Tuning an antibody against an XRE family regulator

The starting design is an antibody Fv that rests its heavy-chain (HC) and light-chain (LC) loops on helices and neighbouring loops of an XRE family transcriptional regulator from Bacillaceae. All structures and binding effects here are computed predictions, not measurements.

Target sequence: MNTKLNTWIQKHNLDLQWFQEASKFPSYQVQKLLDDPQYKPDGTTMRIVLSIVKKKEDTAKLSDFWDV

Starting design: VH: EVQLVQSGAEVKKPGESLKISCKGSGYTFTDYELGWVRQMPGKGLEWMGIIWIDYSYTRYSPSFQGQVTISADKSITTAYLQWSSLKASDTAMYYCARYGFTPPPGFDHWGQGTLVTVSS VL: DIVMTQTPLSSPVTLGQPASISCRSSQSLLLNKQITSLYWLQQRPGQPPRLLIYEASNRFSGVPDRFSGSGAGTDFTLKISRVEAEDVGVYYCMQDYKEPYTFGGGTKVEIK

Predicted starting complex, target first:
């Protein structure tokens, strides 16, 4: 089951490699962010993800990706 | 031009409630997180918690969970720190600080502090 | 919780001479391949803290270039190349690698 983040990546014609390179997170964390809908990251991780996404979609919001 | 202006010093007795405020200006208040930091007299800094304002998403240090309430009112660009029943050990300086969106991250702007004195 | 240990507790320095402050974390603060979740703050007497260094080595806007941060993993250093009278105060390291965010105990810099 894909995360909202993974869906967003596919919608923008981006892929796993792009996200790995942009985020520089270890592979296990990338897999959780993209493939585990139960994973709720720490606030620091959320800030990094949101900053990366905002470079492609500057109106992106935290609630687009996580229920908070 | 970013400013965080805190409410004035408080002198209280144990058992009383208190709500102190932090008003942000010069930036889009809802785009940032705002944290609260305690400094006991002559001591270092302690992170109490943080709120992502747009969603009222609040996280607390375990040391302060259940001891205080962090909240915000977006319409007046103001965050709050609140006690339902003060203790003498709550005597401290309390700072609010904006948590910067990347880059640069971190507590990039600080309020002037609110001194809270709790004594019999 | 991540424990942040600063040394020395007090650093009396002759005006114009360098100062060096150490911070050690109880675990690595390397968040990803590039970002280290370590910050340095300055608190002048009677003032709120202010941000000096973010992500271990980057100077915040308006911070003089005599301040520099270095280190990786668990060992970090803040250096002041030539201490000025206005540099008197307490310096804190902080981590935001994970919640709760934690600070070092502080290092007091003073002119002797």
């Amino acid at each position: 089951m894909n995360t909202k983040l993974n869906t967003w990546i596919q919608k923008h014609n981006l892929d796993l490699q792009w996200f790995q390179e942009a985020s520089k997170f270890p592979s296990y964390q990338v897999q959780k962010l993209l493939d585990d809908p139960q994973y709720k990251p720490d606030g620091t991780t959320m800030r990094i993800v949101l900053s990366i996404v905002k470079k492609k979609e500057d109106t992106a919001k935290l609630s687009d990706f996580w229920d908070v | 031009e970013v400013q965080l202006v805190q409410s004035g010093a408080e002198v209280k007795k144990p058992g009383e409630s208190l709500k102190i405020s932090c008003k942000g200006s010069g930036y889009t208040f809802t785009d940032y997180e705002l944290g609260w930091v305690r400094q006991m007299p002559g001591k270092g800094l302690e992170w109490m918690g943080i709120i992502w304002i747009d969603y009222s998403y609040t996280r607390y240090s375990p040391s302060f969970q259940g001891q205080v309430t962090i909240s915000a009112d977006k319409s007046i660009t103001t965050a709050y720190l609140q006690w339902s029943s003060l203790k003498a050990s709550d005597t401290a300086m309390y700072y609010c600080a904006r948590y910067g969106f990347t880059p640069p991250p971190g507590f990039d702007h600080w309020g002037q502090g609110t001194l809270v004195t709790v004594s019999s | 919780d991540i424990v942040m240990t600063q040394t020395p507790l007090s650093s009396p320095v002759t005006l114009g001479q360098p100062a060096s402050i150490s911070c050690r974390s109880s675990q690595s603060l390397l968040l990803n391949k590039q970002i280290t979740s370590l910050y340095w703050l300055q608190q002048r007497p009677g003032q709120p803290p202010r941000l000096l260094i973010y992500e271990a080595s980057n100077r915040f806007s308006g911070v003089p270039d005599r301040f520099s941060g270095s280190g990786a993993g668990t060992d970090f250093t803040l250096k002041i190349s030539r201490v000025e009278a206005e540099d008197v105060g307490v310096y804190y390291c902080m981590q935001d690698y994970k919640e709760p965010y934690t600070f070092g105990g502080g290092t007091k810099v003073e002119i002797k």

Numbering runs sequentially along each chain, and residues without an HC or LC label belong to the target. Its Arg47 sits at the centre of the site, forming salt bridges with HC Glu33 and LC Asp96. On one side, heavy-chain aromatic rings cover Leu50, Leu62 and Val68. On the other, CDR-L1 lies along Lys24, Phe25 and Ile48. Each candidate is made from, and compared with, the best design so far, called the parent sequence.

The first mutation is HC Asp54Glu, in CDR-H2, where the aspartate only grazes Lys61. This variant is predicted to gain affinity and becomes the parent sequence. Glutamate forms a salt bridge with Lys61, probably because its extra methylene brings the charge within reach. Elsewhere, HC Phe101 loses contact with Lys54.

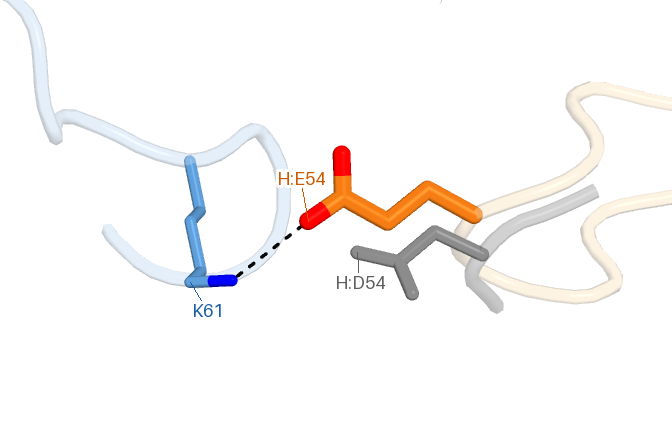
HC Asp54Glu beside Lys61, with the old side chain in gray, the new one in orange and the target in blue. Each close-up shows one of several predicted models, with close polar atoms joined by dashes; only those that persist from model to model count as bonds in the text.

LC Asp96Gln removes the charge from a CDR-L3 residue that pairs with Arg47 and makes a backbone hydrogen bond to Thr44. The modelled consequence is roughly preserved binding, and the parent sequence stays. Glutamine merely brushes Thr44 and some CDR-L1 contacts disappear, but HC Tyr99 gains a hydrogen bond to Arg47, which may offset the lost salt bridge.

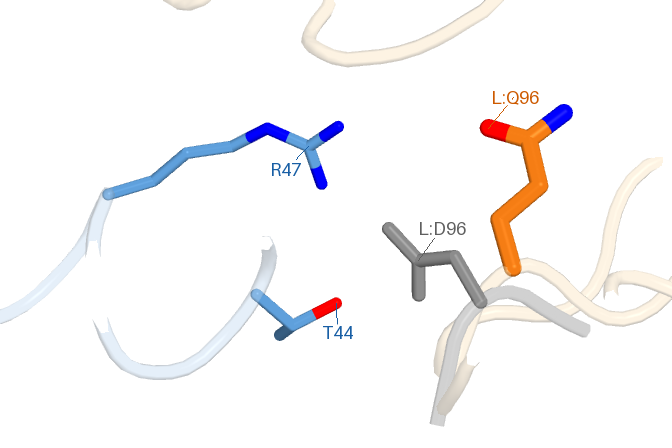
LC Asp96Gln with target Thr44 and Arg47.

HC Thr102Tyr enlarges a CDR-H3 residue that hardly reaches Ser51. With it applied, predicted binding is greatly enhanced, and the mutation is carried forward. Tyrosine lies against Arg47 and Ile48, while HC Phe101 picks up Ser51. The ring probably covers helix surface that threonine leaves open.

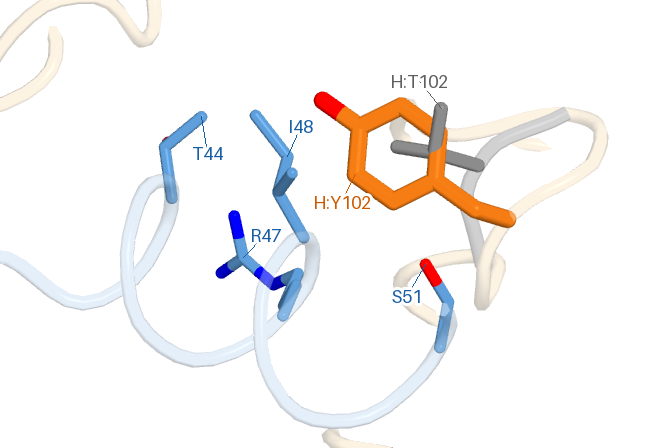
HC Thr102Tyr with target Thr44, Arg47, Ile48 and Ser51.

LC Asp96Leu replaces an aspartate that, in this parent sequence, adds a further hydrogen bond to Thr44 to its earlier contacts. The variant loses a great deal of predicted affinity. Leucine keeps only the backbone bond, and packing around Ile48 and Leu50 thins. Since glutamine is tolerated in the earlier background, the trouble may be a greasy side chain in a polar spot, more than lost charge alone.

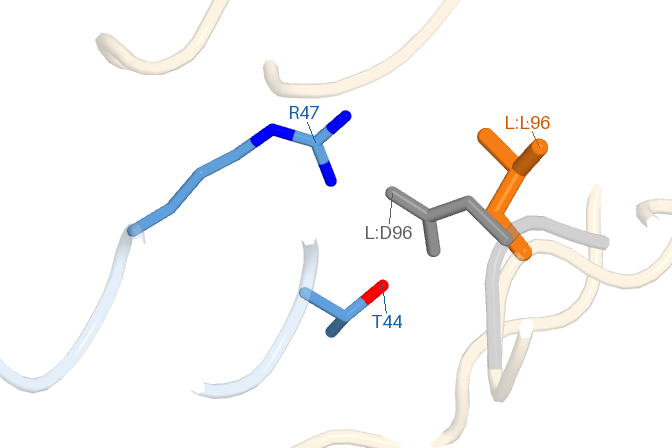
LC Asp96Leu with target Thr44 and Arg47.

HC Tyr102Asp trades the ring resting on Arg47 and Ile48 for a short acid. The computed consequence is much weaker binding. Like threonine, aspartate only skims Ser51, which suggests that this position needs reach and packing surface, even with a positive charge nearby.

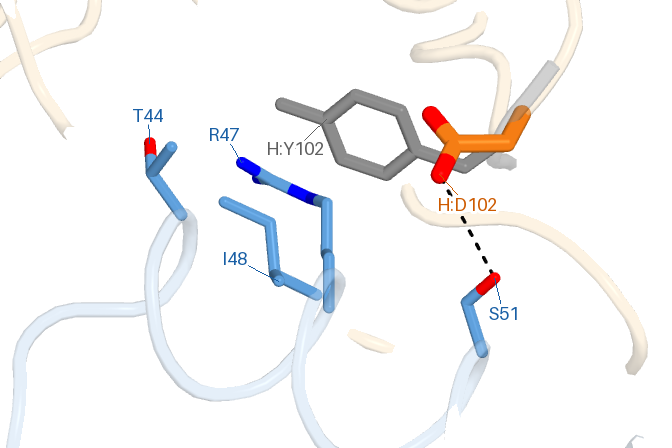
HC Tyr102Asp with target Thr44, Arg47, Ile48 and Ser51.

HC Glu33Pro changes the CDR-H1 salt-bridge partner of Arg47. With proline there, binding is expected to be sharply reduced. The complex cannot be modelled reliably, so new contacts are unknown, but proline has no charge to offer arginine and also constrains the backbone.

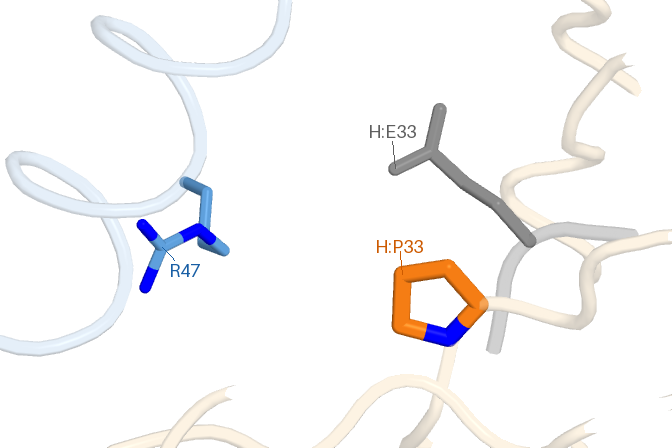
HC Glu33Pro with target Arg47.

HC Glu33Asp keeps the charge facing Arg47 and shortens the side chain by one carbon. This variant also suffers a large predicted loss of affinity, with no dependable placement on the target. Charge alone seems insufficient: the carboxylate probably needs glutamate's length to meet the arginine.

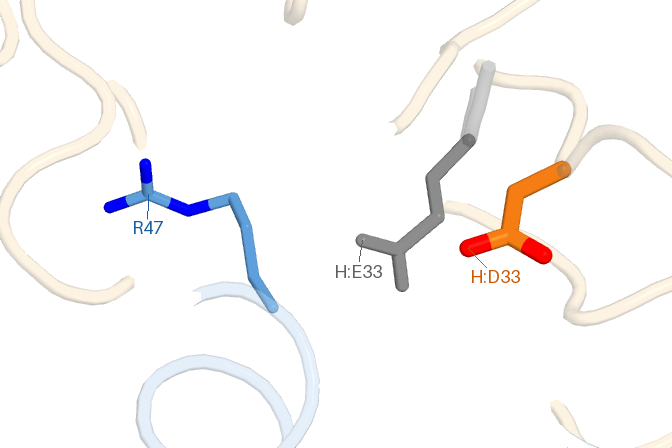
HC Glu33Asp with target Arg47.

LC Glu99Thr alters a CDR-L3 residue that makes a backbone hydrogen bond to Asp42 while holding its own negative charge close to that acid. The predicted consequence is greatly weakened binding, and the arrangement of the complex is uncertain. Removing a like-charge pairing would ordinarily help, so the contacts do not explain this result.

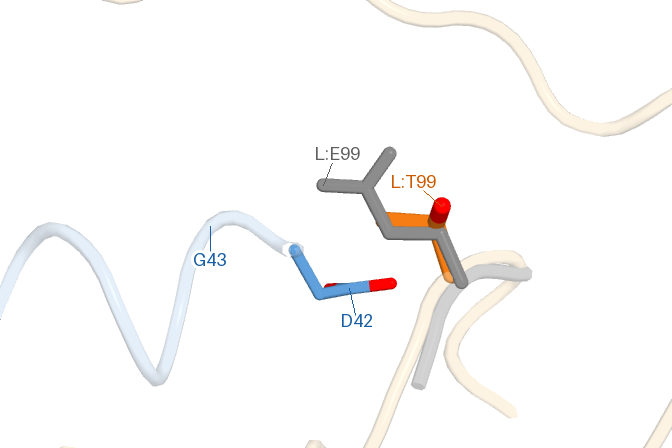
LC Glu99Thr laid onto the earlier design's pose, with target Asp42 and Gly43.

HC Gly100Gln adds a side chain where CDR-H3 makes only glancing contact with Arg47. With it applied, computed binding falls steeply, and no trustworthy bound structure emerges. The loop may need glycine's backbone freedom, or simply lack room for glutamine.

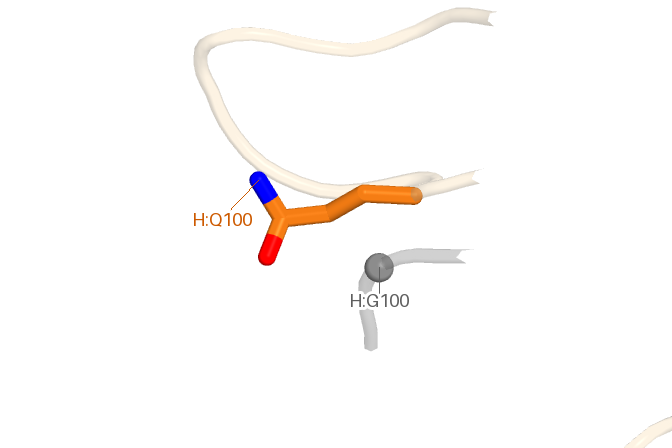
A close view of HC Gly100Gln.

HC Tyr55His + HC Phe101Leu changes two aromatic residues. The tyrosine touches Lys61, Leu62, Ser63 and Val68 and hydrogen bonds to the Leu62 backbone, while the phenylalanine covers Arg47, Leu50, Ser51 and Lys54. The variant is predicted to lose much of its affinity and cannot be placed with confidence. Both replacements are smaller and may cover less surface, but their effects cannot be separated.

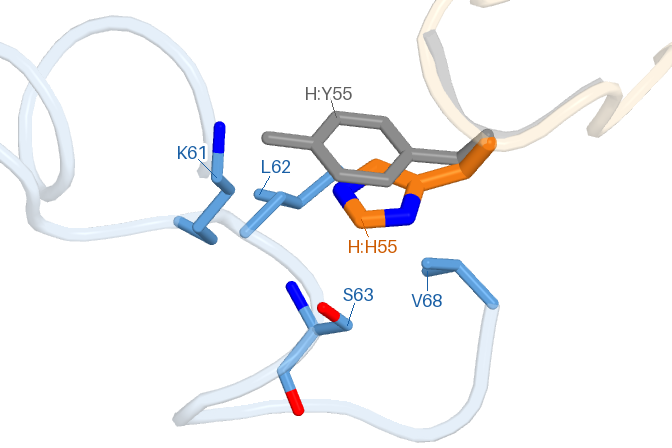
HC Tyr55His laid onto the earlier design's pose, with target Lys61, Leu62, Ser63 and Val68.

HC Trp52Leu replaces the CDR-H2 indole that spans Met46, Arg47, Leu50 and Leu62. The modelled consequence is far weaker binding, with the geometry left unresolved. Leucine is hydrophobic too, but probably too small to stand in for such a broad, flat ring system.

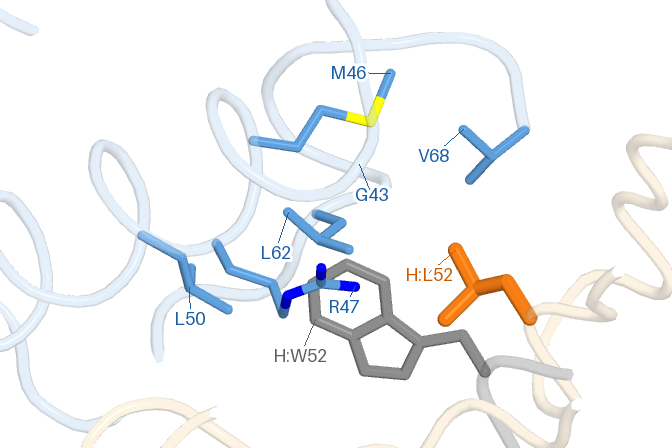
HC Trp52Leu with target residues including Met46, Arg47, Leu50 and Leu62.

HC Arg59Glu reverses a positive charge in CDR-H2 that lies close to Arg47. With this reversal, binding is expected to drop heavily, and there is no reliable model of the complex. The contacts offer no explanation, though a further acid might be unwelcome near those already surrounding Arg47.

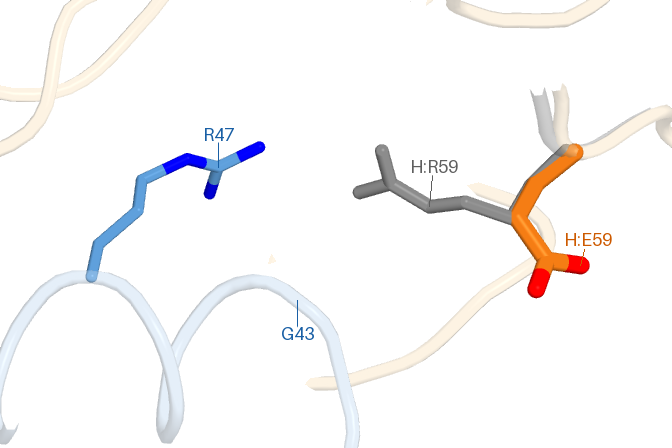
HC Arg59Glu laid onto the earlier design's pose, with target Gly43 and Arg47.

LC Lys33Tyr + LC Asp96His spans two loops. The lysine leans on Lys24, with a hydrogen bond between their backbones, and the aspartate holds Thr44 and Arg47. This candidate's predicted affinity is far lower, and its position on the target is unclear. Disturbed polar contacts around Arg47 could contribute, but neither mutation can be singled out.

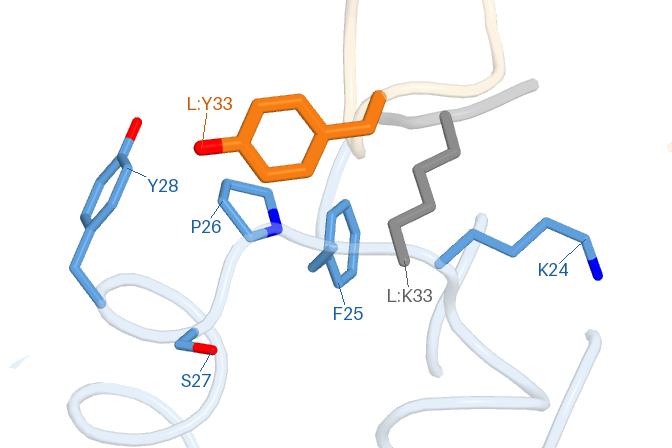
LC Lys33Tyr laid onto the earlier design's pose, with target Lys24 through Tyr28.

HC Phe101Tyr + LC Leu31Val adds a hydroxyl to the ring over Arg47, Leu50, Ser51 and Lys54, and shortens a CDR-L1 residue touching Phe25, Thr44 and Ile48. The computed consequence is severely weakened binding. Tyrosine retains Arg47 and Leu50, and valine only Thr44. HC Trp52 also loses Leu50, HC Tyr57 loses Lys40, and LC Asp96 gives up a hydrogen bond to Thr44. The fit seems to loosen broadly, and either mutation or both could be responsible.

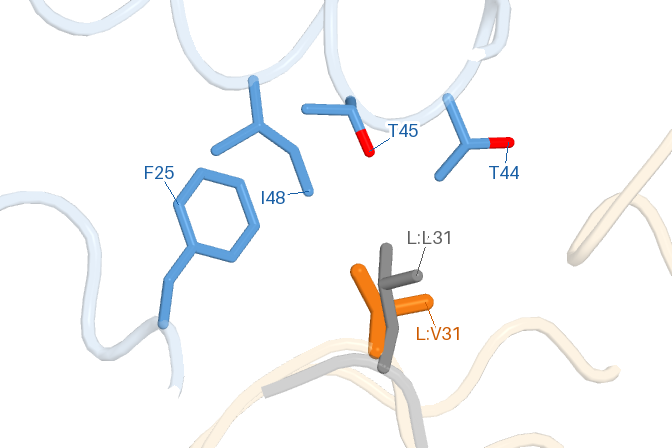
LC Leu31Val with target Phe25, Thr44, Thr45 and Ile48.

LC Asn32Thr + LC Gln34Glu changes two CDR-L1 residues that touch Lys24. The asparagine also meets Phe25 and hydrogen bonds to the Ser23 backbone. With both applied, predicted binding is enhanced, and this candidate becomes the parent sequence. The Ser23 bond goes but the packing remains, while HC Tyr102 gains contact with Ser51 and LC Asp96 settles against Thr44. Glutamate may suit the positive Lys24, although no salt bridge appears and the gain can only be assigned to the pair.

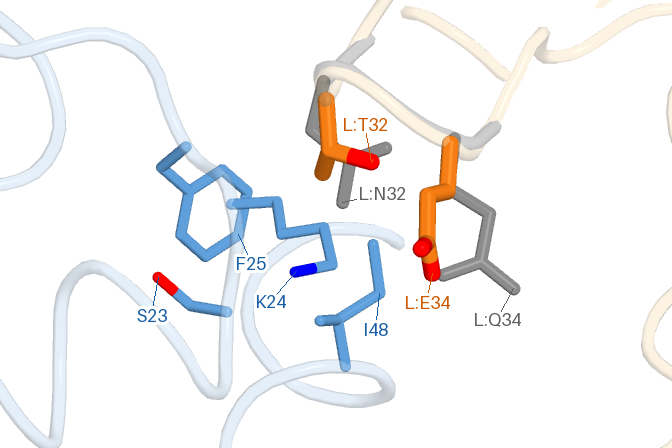
LC Asn32Thr + LC Gln34Glu with target Ser23, Lys24, Phe25 and Ile48.

LC Ile35Trp + LC Glu99His enlarges a CDR-L1 residue resting on Ile48 and replaces the CDR-L3 acid near Asp42. The variant is predicted to lose affinity by a wide margin, and how it would sit on the target remains uncertain. Tryptophan may be too bulky beside Ile48, and the earlier threonine result suggests that the glutamate matters, but this pair does not show how much each contributes.

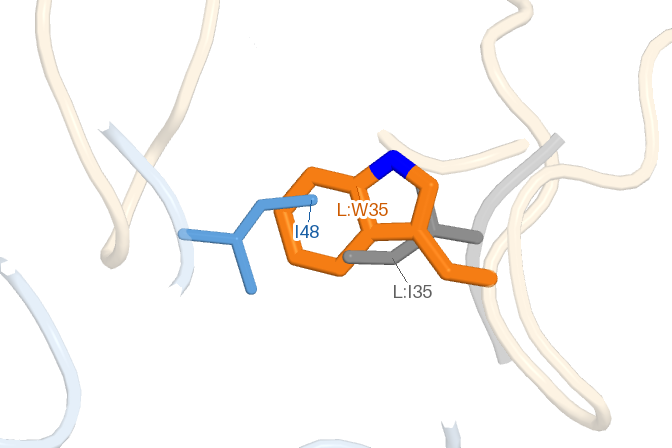
LC Ile35Trp with target Ile48.

LC Asp96Glu lengthens the acid that fits against Thr44 and pairs with Arg47. The modelled consequence is weakened binding, and the parent sequence stays. Of the aspartate's contacts, glutamate keeps only the backbone bond to Thr44. LC Tyr101 gains a hydrogen bond to Thr44, but HC Tyr102 comes off Arg47. Length alone is a doubtful explanation, since glutamine is tolerated earlier, though the site may be less accommodating with HC Tyr102 present.

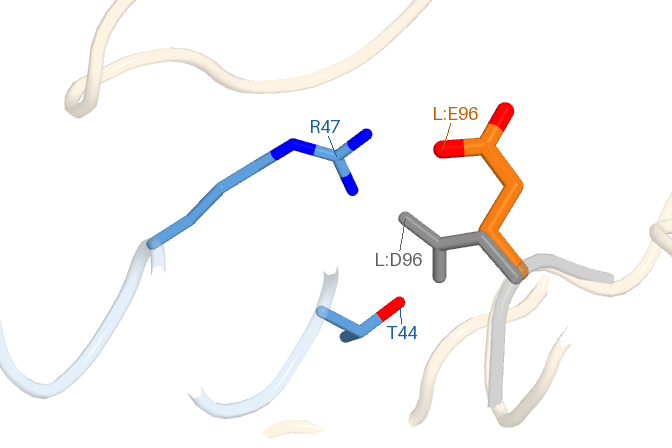
LC Asp96Glu with target Thr44 and Arg47.

The best design in the series carries HC Asp54Glu + HC Thr102Tyr + LC Asn32Thr + LC Gln34Glu. It is predicted to bind far better than the starting design, and its interface is modelled with confidence.

Final design: VH: EVQLVQSGAEVKKPGESLKISCKGSGYTFTDYELGWVRQMPGKGLEWMGIIWIEYSYTRYSPSFQGQVTISADKSITTAYLQWSSLKASDTAMYYCARYGFYPPPGFDHWGQGTLVTVSS VL: DIVMTQTPLSSPVTLGQPASISCRSSQSLLLTKEITSLYWLQQRPGQPPRLLIYEASNRFSGVPDRFSGSGAGTDFTLKISRVEAEDVGVYYCMQDYKEPYTFGGGTKVEIK

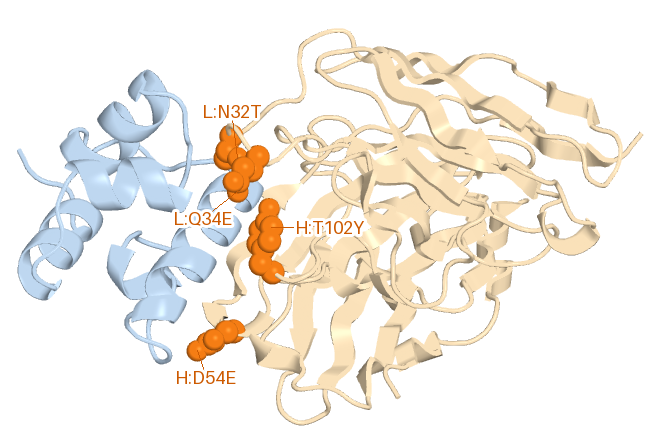
The whole final complex, with the target in pale blue, the binder in pale orange and the side chains that differ from the start as orange spheres.

Against this target, the predictions favor a binder that surrounds Arg47 with well-placed acids and aromatic rings. The preferred acids are glutamate at HC position 33 and aspartate at LC position 96, and swapping either for the other acid lowers predicted binding. The rings of HC Trp52, HC Phe101 and HC Tyr102 cover the helix from Met46 to Lys54, while HC Tyr55 extends the interface to Leu62 and Val68. Toward the edges, the models favor a glutamate at HC position 54 to reach Lys61, LC Thr32 and LC Glu34 together beside Lys24, and the medium-sized hydrophobic side chains of LC Leu31 and LC Ile35 against Ile48.

The predictions argue against shrinking the rings at HC positions 52 and 102, putting leucine in the polar site at LC position 96, or adding bulk at HC Gly100. They also favor keeping HC Arg59 and LC Glu99. Each lies near a like charge on the target, yet every candidate that replaces one is computed to bind far more weakly.